Target, an SRPBCC domain-containing protein from Pseudomonadota (possibly one domain of it): MEFFAQVPAPAATPEQLQTLLTIADLPRWCASLYAVRRANGQRGEIETLWGVFEVTREPIRGGVRFSLPGCPNAFTWSVTTGLPPEPGTIVVHATINRTGHDPDFIESIETFVSDWGTGLRQGLTG

Starting binder, a nanobody: QVQLVETGGGLVQPGGSLRLSCTASGFTISGYAMTWYRQAPGKQRELVAVIFRRGTFANYTDSVRGRFTISRDNTKNMVYLQMNSLKPEDTAVYYCNVYNDNSWGQGTQVTVSS

Structure prediction before any mutation:
């Protein structure tokens, strides 16, 4: 399943996203990410609305990808910009390894991507 | 008028239990994820628990996991927090809210002391 949030941000660049969106700063960008227990380079441990998970970070074309390698739903999300068809828009894209799930769990992922959208609007534009 | 009223706080000994209630009026909670927050003196307000619309998914901050249970009754327009094995560190004002809302009620005081 896929989940999206989009933020108009014509001044944002992929390099800016790669600089700002670190594991250590995740709670500043997303209210669903409550705390960072540890951060060491591209790996860490975070408290989320789903519990405590190891997190990995990967710079990718357009921005950054984060993954929860211990999650049974293979949860991963990216934050990217500068890409067609809408290069002036930041895209938050999250996925799980199922085509359906508990409706409340699906709502929790929708909440997560919405929280990213809010954090990006507040942190990049103002 | 939209309102959330917290009740059920009080003074309890360590190891004791309390059940907090949150009564909503002026809207129906069935459309929203609901939360409990707490604020201890001199500390920032912190999330304690969240429960999603149908009550089938909930989560907790680590310090209360296994001791506290959030639940909801959409037909009564109520949210609950069952608090077991209470510790002095649980002493705080507890607030019920809609997830990500910035409006706060008066809360209910929980004091855990011998």
């Amino acid at each position: 399943m896929e989940f999206f949030a989009q933020v108009p941000a014509p001044a944002a660049t992929p390099e800016q996203l790669q600089t700002l969106l670190t594991i250590a700063d995740l709670p500043r960008w997303c209210a669903s990410l409550y705390a960072v227990r540890r951060a060491n380079g591209q790996r860490g441990e975070i408290e989320t609305l789903w519990g405590v998970f190891e997190v990995t970070r990967e710079p990718i074309r357009g921005g950054v990808r984060f993954s929860l390698p211990g999650c049974p739903n293979a949860f991963t999300w990216s934050v990217t910009t500068g890409l067609p068809p809408e290069p002036g828009t930041i895209v938050v894209h999250a996925t799980i390894n199922r085509t359906g799930h508990d409706p409340d769990f699906i709502e929790s992922i929708e909440t997560f991507v919405s929280d990213w959208g809010t954090g990006l609007r507040q942190g990049l534009t103002g | 008028q939209v309102q959330l009223v917290e009740t059920g706080g009080g003074l309890v000994q360590p190891g004791g239990s309390l059940r907090l209630s949150c009564t909503a009026s002026g809207f129906t909670i069935s459309g929203y994820a609901m939360t409990w927050y707490r604020q201890a003196p001199g500390k920032q307000r912190e999330l304690v628990a969240v429960i999603f619309r149908r009550g089938t998914f909930a989560n907790y901050t680590d310090s209360v996991r296994g001791r506290f249970t959030i639940s909801r009754d959409n037909t009564k327009n109520m949210v609950y927090l069952q608090m077991n094995s209470l510790k002095p560190e649980d002493t705080a004002v507890y607030y019920c809210n809609v997830y990500n809302d910035n409006s706060w009620g008066q809360g209910t005081q929980v004091t855990v002391s011998s």

The target site comprises strand residues Y34, R37, E47, T48, V52 and F53, loop residues L49, W50, G51 and D102, and helix residues P103, D104, F105, E107, S108 and T111. Numbering is sequential along each chain, not by antibody convention.

Nothing here is measured: structures are computed, and outcomes come from scoring the predicted interface. Each mutant is built on and compared with the baseline, the best design so far. Substitutions are always in the binder.

## Mutant 1

Problem. The starting binder has no reliable pose, so its contacts are unknown. What happens with three CDR2 substitutions: F to N at position 52, R to H at 53 and N to A at 59?

Solution. They are predicted to impair binding. The pose remains uncertain, and no single substitution can be blamed.

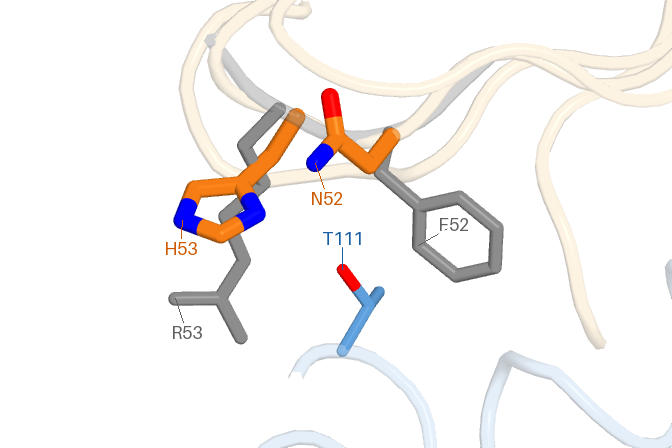
Positions 52 (F to N) and 53 (R to H) near target T111, with old side chains gray, new ones orange and target residues blue. Dashes in these pictures mark polar contacts in a single prediction; the text follows the consensus of the predictions, so the two can differ.

## Mutant 2

Problem. How does R to I at position 54 fare alongside F to N at 57 and, in CDR3, Y to R at 99?

Solution. The trio is inferior by the score, with no dependable contacts to explain why.

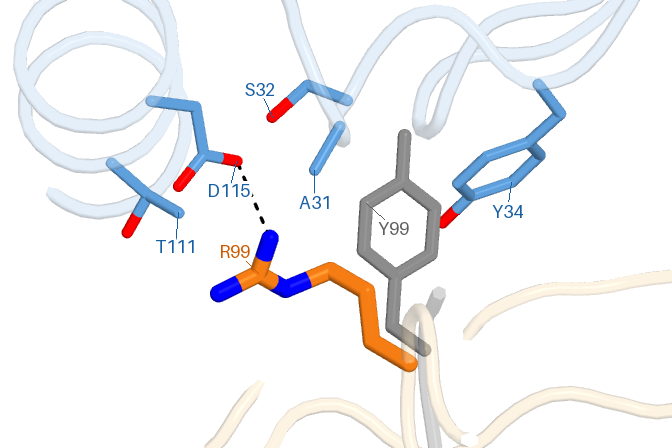
Y to R at position 99, near target Y34, T111 and D115.

## Mutant 3

Problem. Y to F at position 99 removes only a hydroxyl. Does it matter?

Solution. This is a predicted loss, unexplained because neither design docks convincingly.

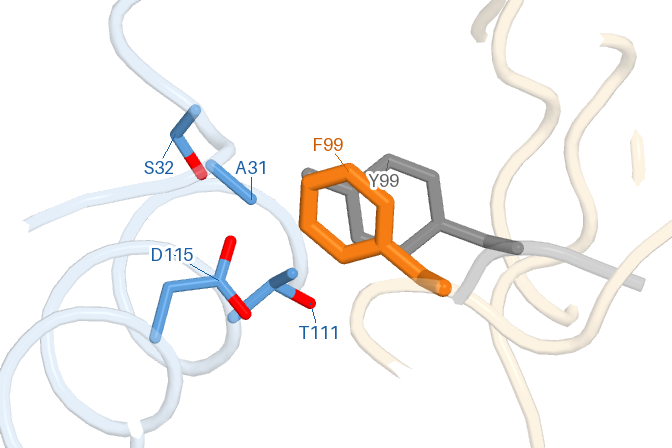
Y to F at position 99, near target T111 and D115.

## Mutant 4

Problem. What does F to N at position 57 do alone?

Solution. It is predicted to be deleterious. Losing the aromatic ring may matter, but the pose is still unresolved.

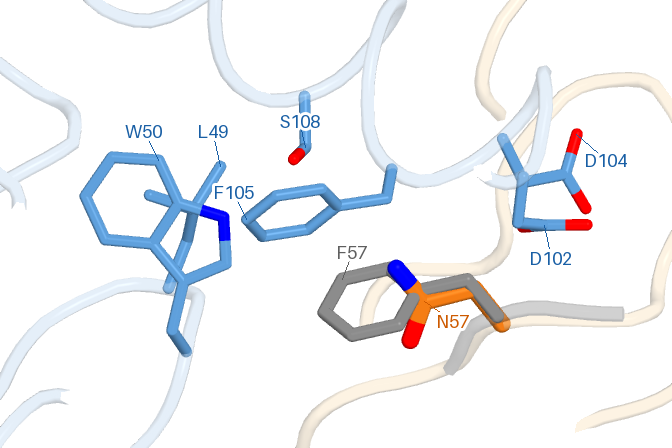
F to N at position 57, near target W50, D104 and F105.

## Mutant 5

Problem. What follows from T to S at position 56, F to Y at 57 and Y to K at 99?

Solution. A large predicted gain makes this the baseline, and a credible pose appears. Binder S56 hydrogen-bonds to target D102 and D104. Binder Y57 rests against target W50 and hydrogen-bonds to its backbone, while K99 only grazes target Y34 and T111. The new hydrogen bonds may anchor CDR2, though the three substitutions share the credit.

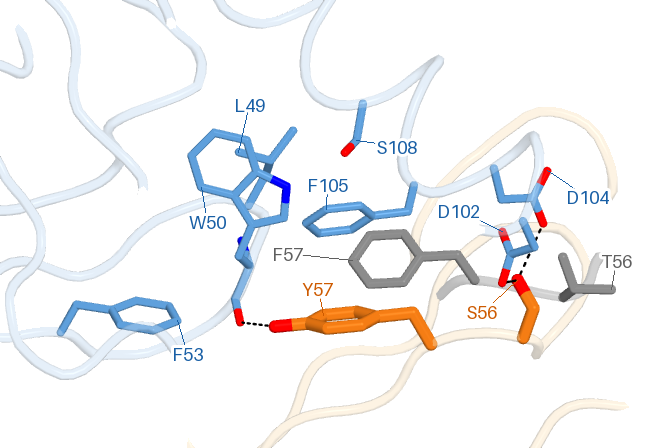
F to Y at position 57 and T to S at 56, near target W50, D102 and D104.

## Mutant 6

Problem. Binder R54 meets target D104 through packing, a salt bridge and a backbone hydrogen bond. What does R to K at position 54 do?

Solution. It is predicted to impair binding severely, and the pose becomes unreliable. Charge alone seems insufficient; arginine's broad guanidinium group offers more ways to engage a carboxylate.

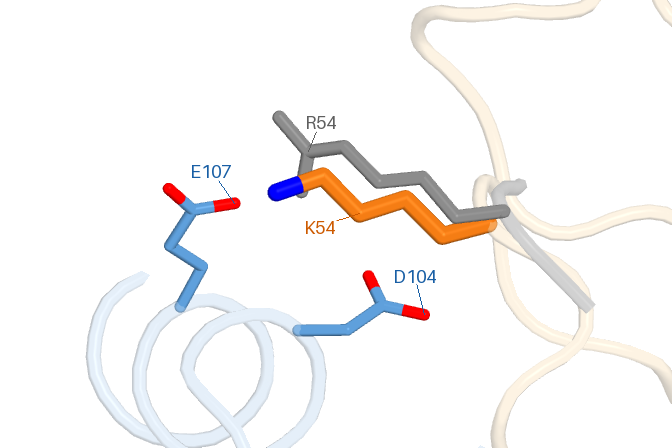
R to K at position 54, near target D104 and E107.

## Mutant 7

Problem. Binder F52 lies against target W50, D104, F105 and S108; S56 bonds to target D102 and D104, and Y57 holds target W50. What about F to D at position 52, S to A at 56 and Y to R at 57?

Solution. The mutant is far inferior by the score and lacks a trustworthy pose. Two rings and two hydroxyls go at once, and an acid arrives near target D104; any of these could contribute.

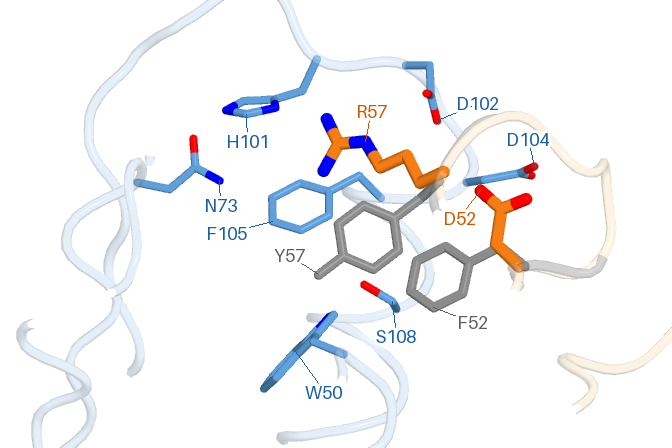
Y to R at position 57 and F to D at 52, near target W50, D104 and F105.

## Mutant 8

Problem. Binder Y57 packs against target W50 and bonds to its backbone. How does Y to R at position 57 fare alone?

Solution. It suffices for a large predicted loss, with no settled pose. A flexible, charged chain probably cannot replace the ring and its hydroxyl.

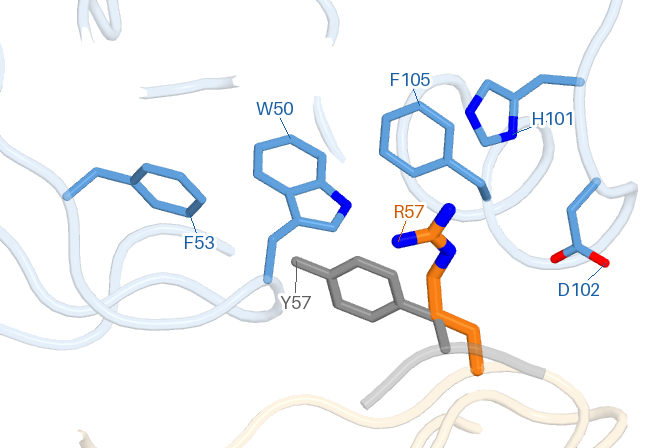
Y to R at position 57, near target W50, D102 and F105.

## Mutant 9

Problem. Binder S56 hydrogen-bonds to target D102 and D104. What does S to K at position 56 do beside these acids?

Solution. It is predicted to be strongly deleterious, leaving the docking uncertain. Despite its complementary charge, lysine may be too long for a spot that suits a short hydroxyl.

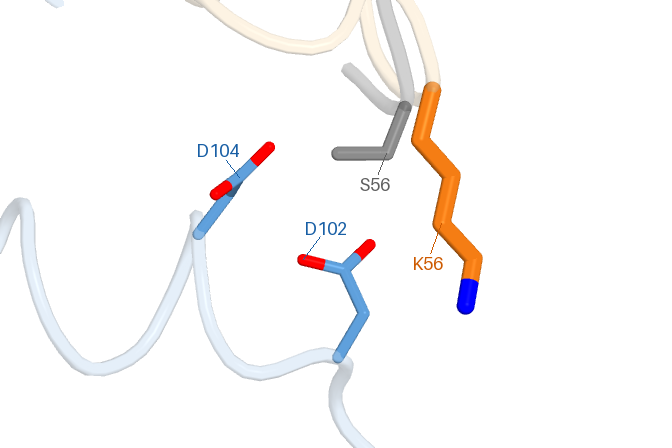
S to K at position 56, near target D102 and D104.

## Mutant 10

Problem. Y to A at position 57 trims the side chain that meets target W50. What results?

Solution. The predicted loss is large. A pose survives, but binder A57 makes no lasting contact. Binder V50 and N59 gain packing against target L49 and W50, respectively, while framework E46 and L47 lose bonds to target R37 and E47. The rearrangement apparently cannot make up for the tyrosine.

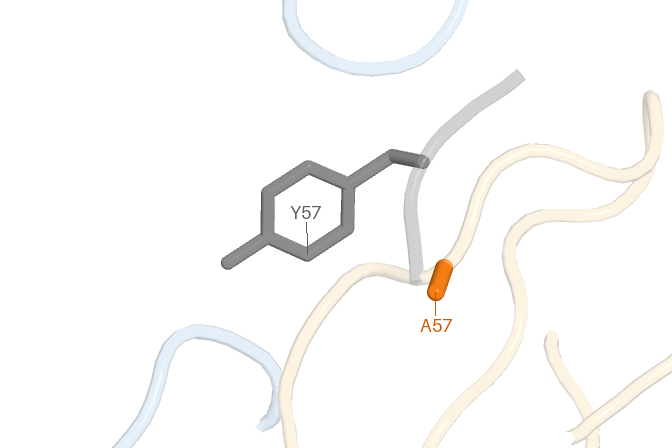
Y to A at position 57, with no target residue close enough to draw.

## Mutant 11

Problem. Binder N59 hydrogen-bonds to the backbone of target W50. What is the effect of N to L at position 59?

Solution. It is predicted to impair binding greatly, and no clear pose remains. Leucine is similar in size but cannot form that bond, a likely cause.

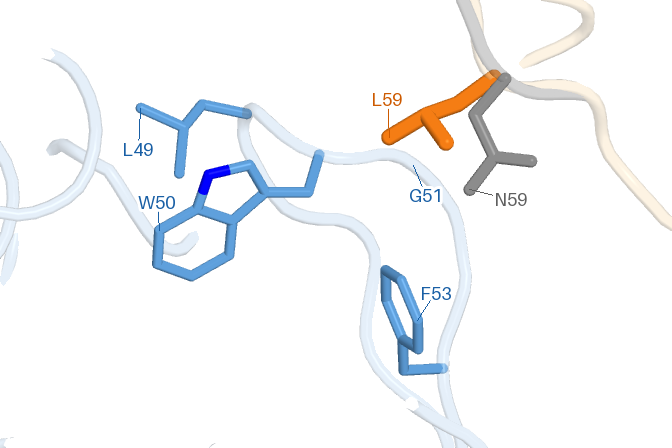
N to L at position 59, near target W50, G51 and F53.

## Mutant 12

Problem. Binder R53 forms salt bridges with target D104 and E107. How does R to T at position 53 compare?

Solution. It is much inferior by the score, with the pose in doubt. Short, neutral threonine presumably lacks both the reach and the charge for these acids.

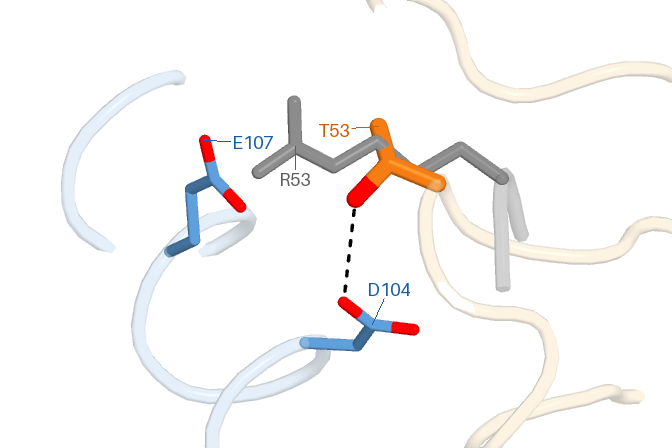
R to T at position 53, near target D104 and E107.

## Mutant 13

Problem. Binder Y57 both packs against and bonds to target W50. What happens with Y to F at position 57?

Solution. A large predicted loss follows, and the pose is no longer dependable. Only the hydroxyl is gone, which suggests that its bond to the target backbone matters in this baseline.

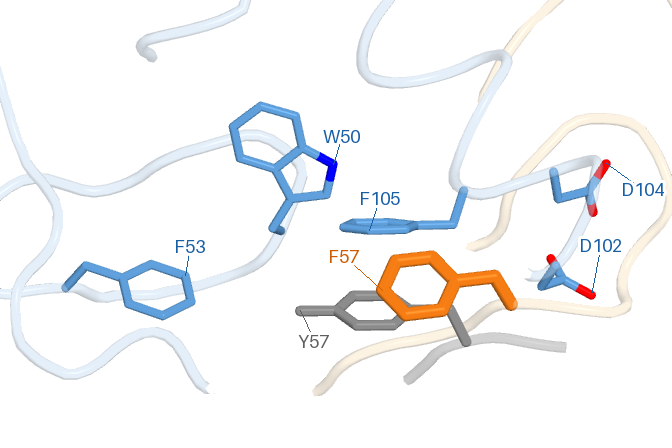
Y to F at position 57, near target W50 and F105.

## Mutant 14

Problem. In CDR3, binder N100 rests against target Y34. What does N to R at position 100 do?

Solution. It is predicted to improve binding and becomes the baseline. R100 itself has no persistent contact. Instead, binder K99 packs against target Y34 and R53 against target D104, while S56 loses its bond to target D104. The benefit may be indirect; the contacts do not clearly explain it.

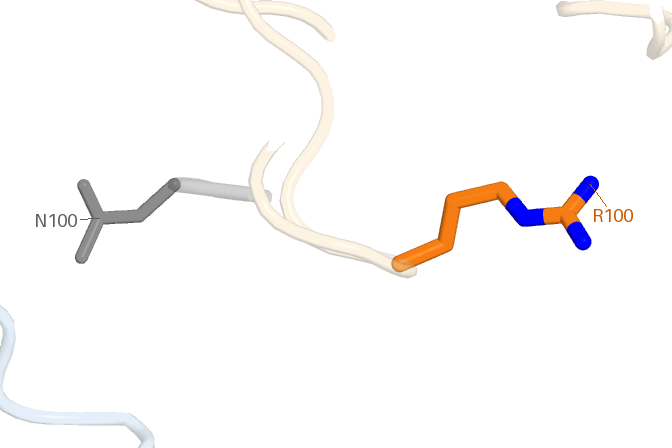
N to R at position 100, with no target residue close enough to draw.

## Mutant 15

Problem. Binder R54 pairs with target D104, S56 bonds to target D102, and N59 to the target W50 backbone. What about R to Y at position 54, S to D at 56 and N to S at 59?

Solution. The set is predicted to be highly deleterious and yields no reliable pose. Removing a positive charge and adding a negative one beside target acids may be responsible, but the effects cannot be separated.

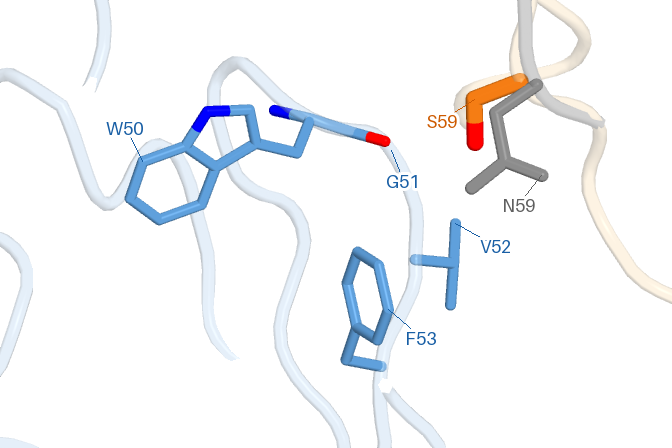
N to S at position 59, near target W50, G51 and F53.

## Mutant 16

Problem. Binder R53 packs against target D104 and forms salt bridges with it and E107. How does R to Y at position 53 fare?

Solution. It is a predicted loss. Binder Y53 lies against both acids without pairing charges, and R54 gains a salt bridge to target E107. That packing and compensation may explain why the pose survives here but not with threonine.

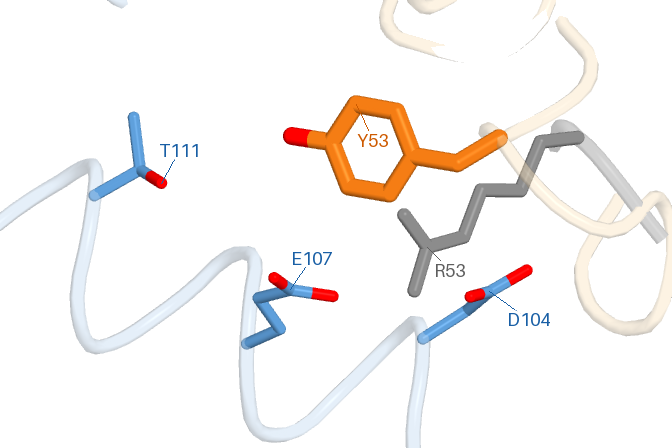
R to Y at position 53, near target D104, E107 and T111.

## Mutant 17

Problem. Binder F52 touches target W50, D104, F105 and S108. What comes of F to Q at position 52?

Solution. The mutant is far superior by the score and becomes the baseline. Binder Q52 keeps contact with target D104 and S108 and hydrogen-bonds to the target L49 backbone. Binder V50 gains packing against target L49 and W50, and the R53 backbone bonds to target D104, although framework bonds to target R37 and E47 disappear.

Glutamine probably suits this partly polar spot by reaching a backbone group that phenylalanine cannot bond to. The shorter N and D appeared only in combinations, so their own effects are unknown.

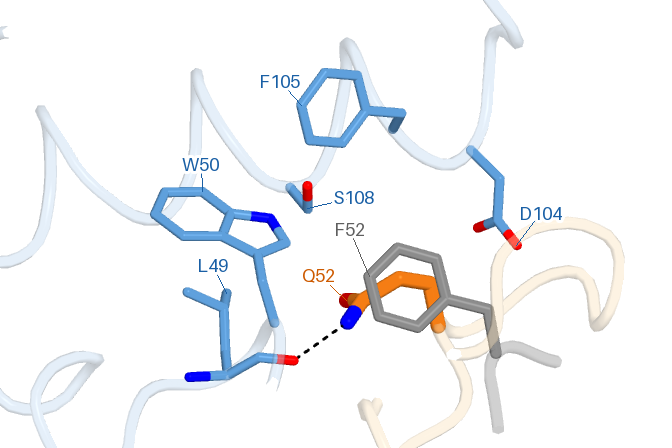
F to Q at position 52, near target L49, W50, D104 and S108.

## Mutant 18

Problem. Binder N59 still bonds to the target W50 backbone. What does N to R at position 59 do?

Solution. It is predicted to impair binding sharply. Binder R59 lies against target W50 and F53 without the hydrogen bond, and Y57 loses its packing against target W50. As with leucine, nonpolar contact seems a poor replacement for that bond.

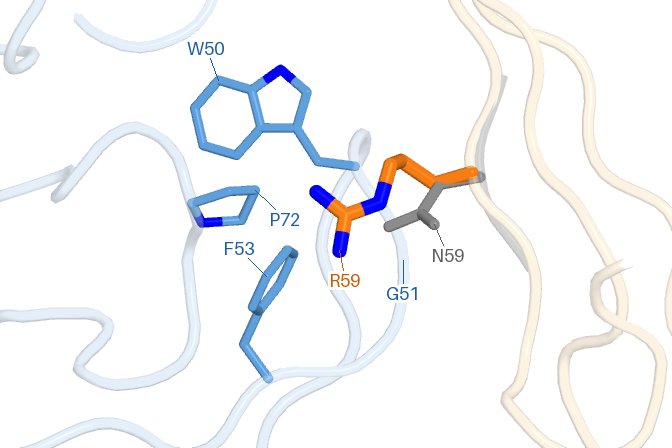
N to R at position 59, near target W50 and F53.

## Mutant 19

Problem. Binder Y57 now packs against target W50, D104 and F105, and its backbone bonds to D104. How does Y to R at position 57 fare in this setting?

Solution. Again the predicted loss is large. Binder R57 forms a salt bridge with target D102 and touches F105, but leaves target W50. Binder V50 and Q52 also lose packing, against target W50 and S108 respectively. One charge pair apparently cannot replace the ring's fit.

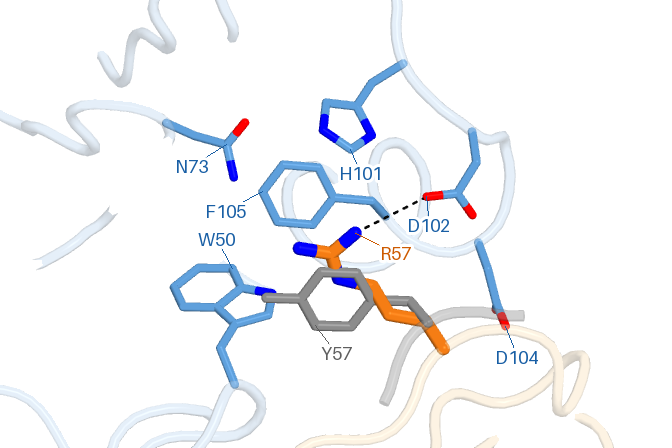
Y to R at position 57, near target W50, D102 and F105.

## What the target wants

The best design is mutant 17, far superior to the start by the score and with a confidently predicted interface: QVQLVETGGGLVQPGGSLRLSCTASGFTISGYAMTWYRQAPGKQRELVAVIQRRGSYANYTDSVRGRFTISRDNTKNMVYLQMNSLKPEDTAVYYCNVKRDNSWGQGTQVTVSS

It carries F to Q at position 52, T to S at 56, F to Y at 57, Y to K at 99 and N to R at 100.

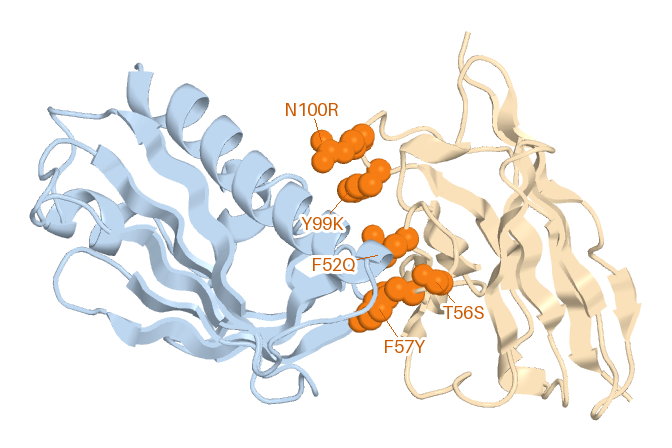
The final complex, with the target pale blue, the binder pale orange and side chains that differ from the start as orange spheres.

The predictions favor an interface carried by CDR2. The binder backbone from 53 to 57 hydrogen-bonds to target D104. Arginine is preferred at 53 and 54, which finally make a hydrogen bond to target T111 and a salt bridge to E107, respectively. Position 56 suits a small serine that bonds to target D102.

At the target's L49 to G51 loop, the predictions favor binder amides that bond to backbone, Q52 and N59, with tyrosine at 57 against target W50 and F105. Binder L47 and V50 add nonpolar packing. In CDR3, K99 touches target Y34, and R100 is favored without a steady contact.

The predictions argue against replacing Y57, even with phenylalanine, giving up either CDR2 arginine, or putting bulkier side chains at 56 or 59. Positive charge alone is not enough at this acidic site; shape and hydrogen-bond geometry appear to matter too.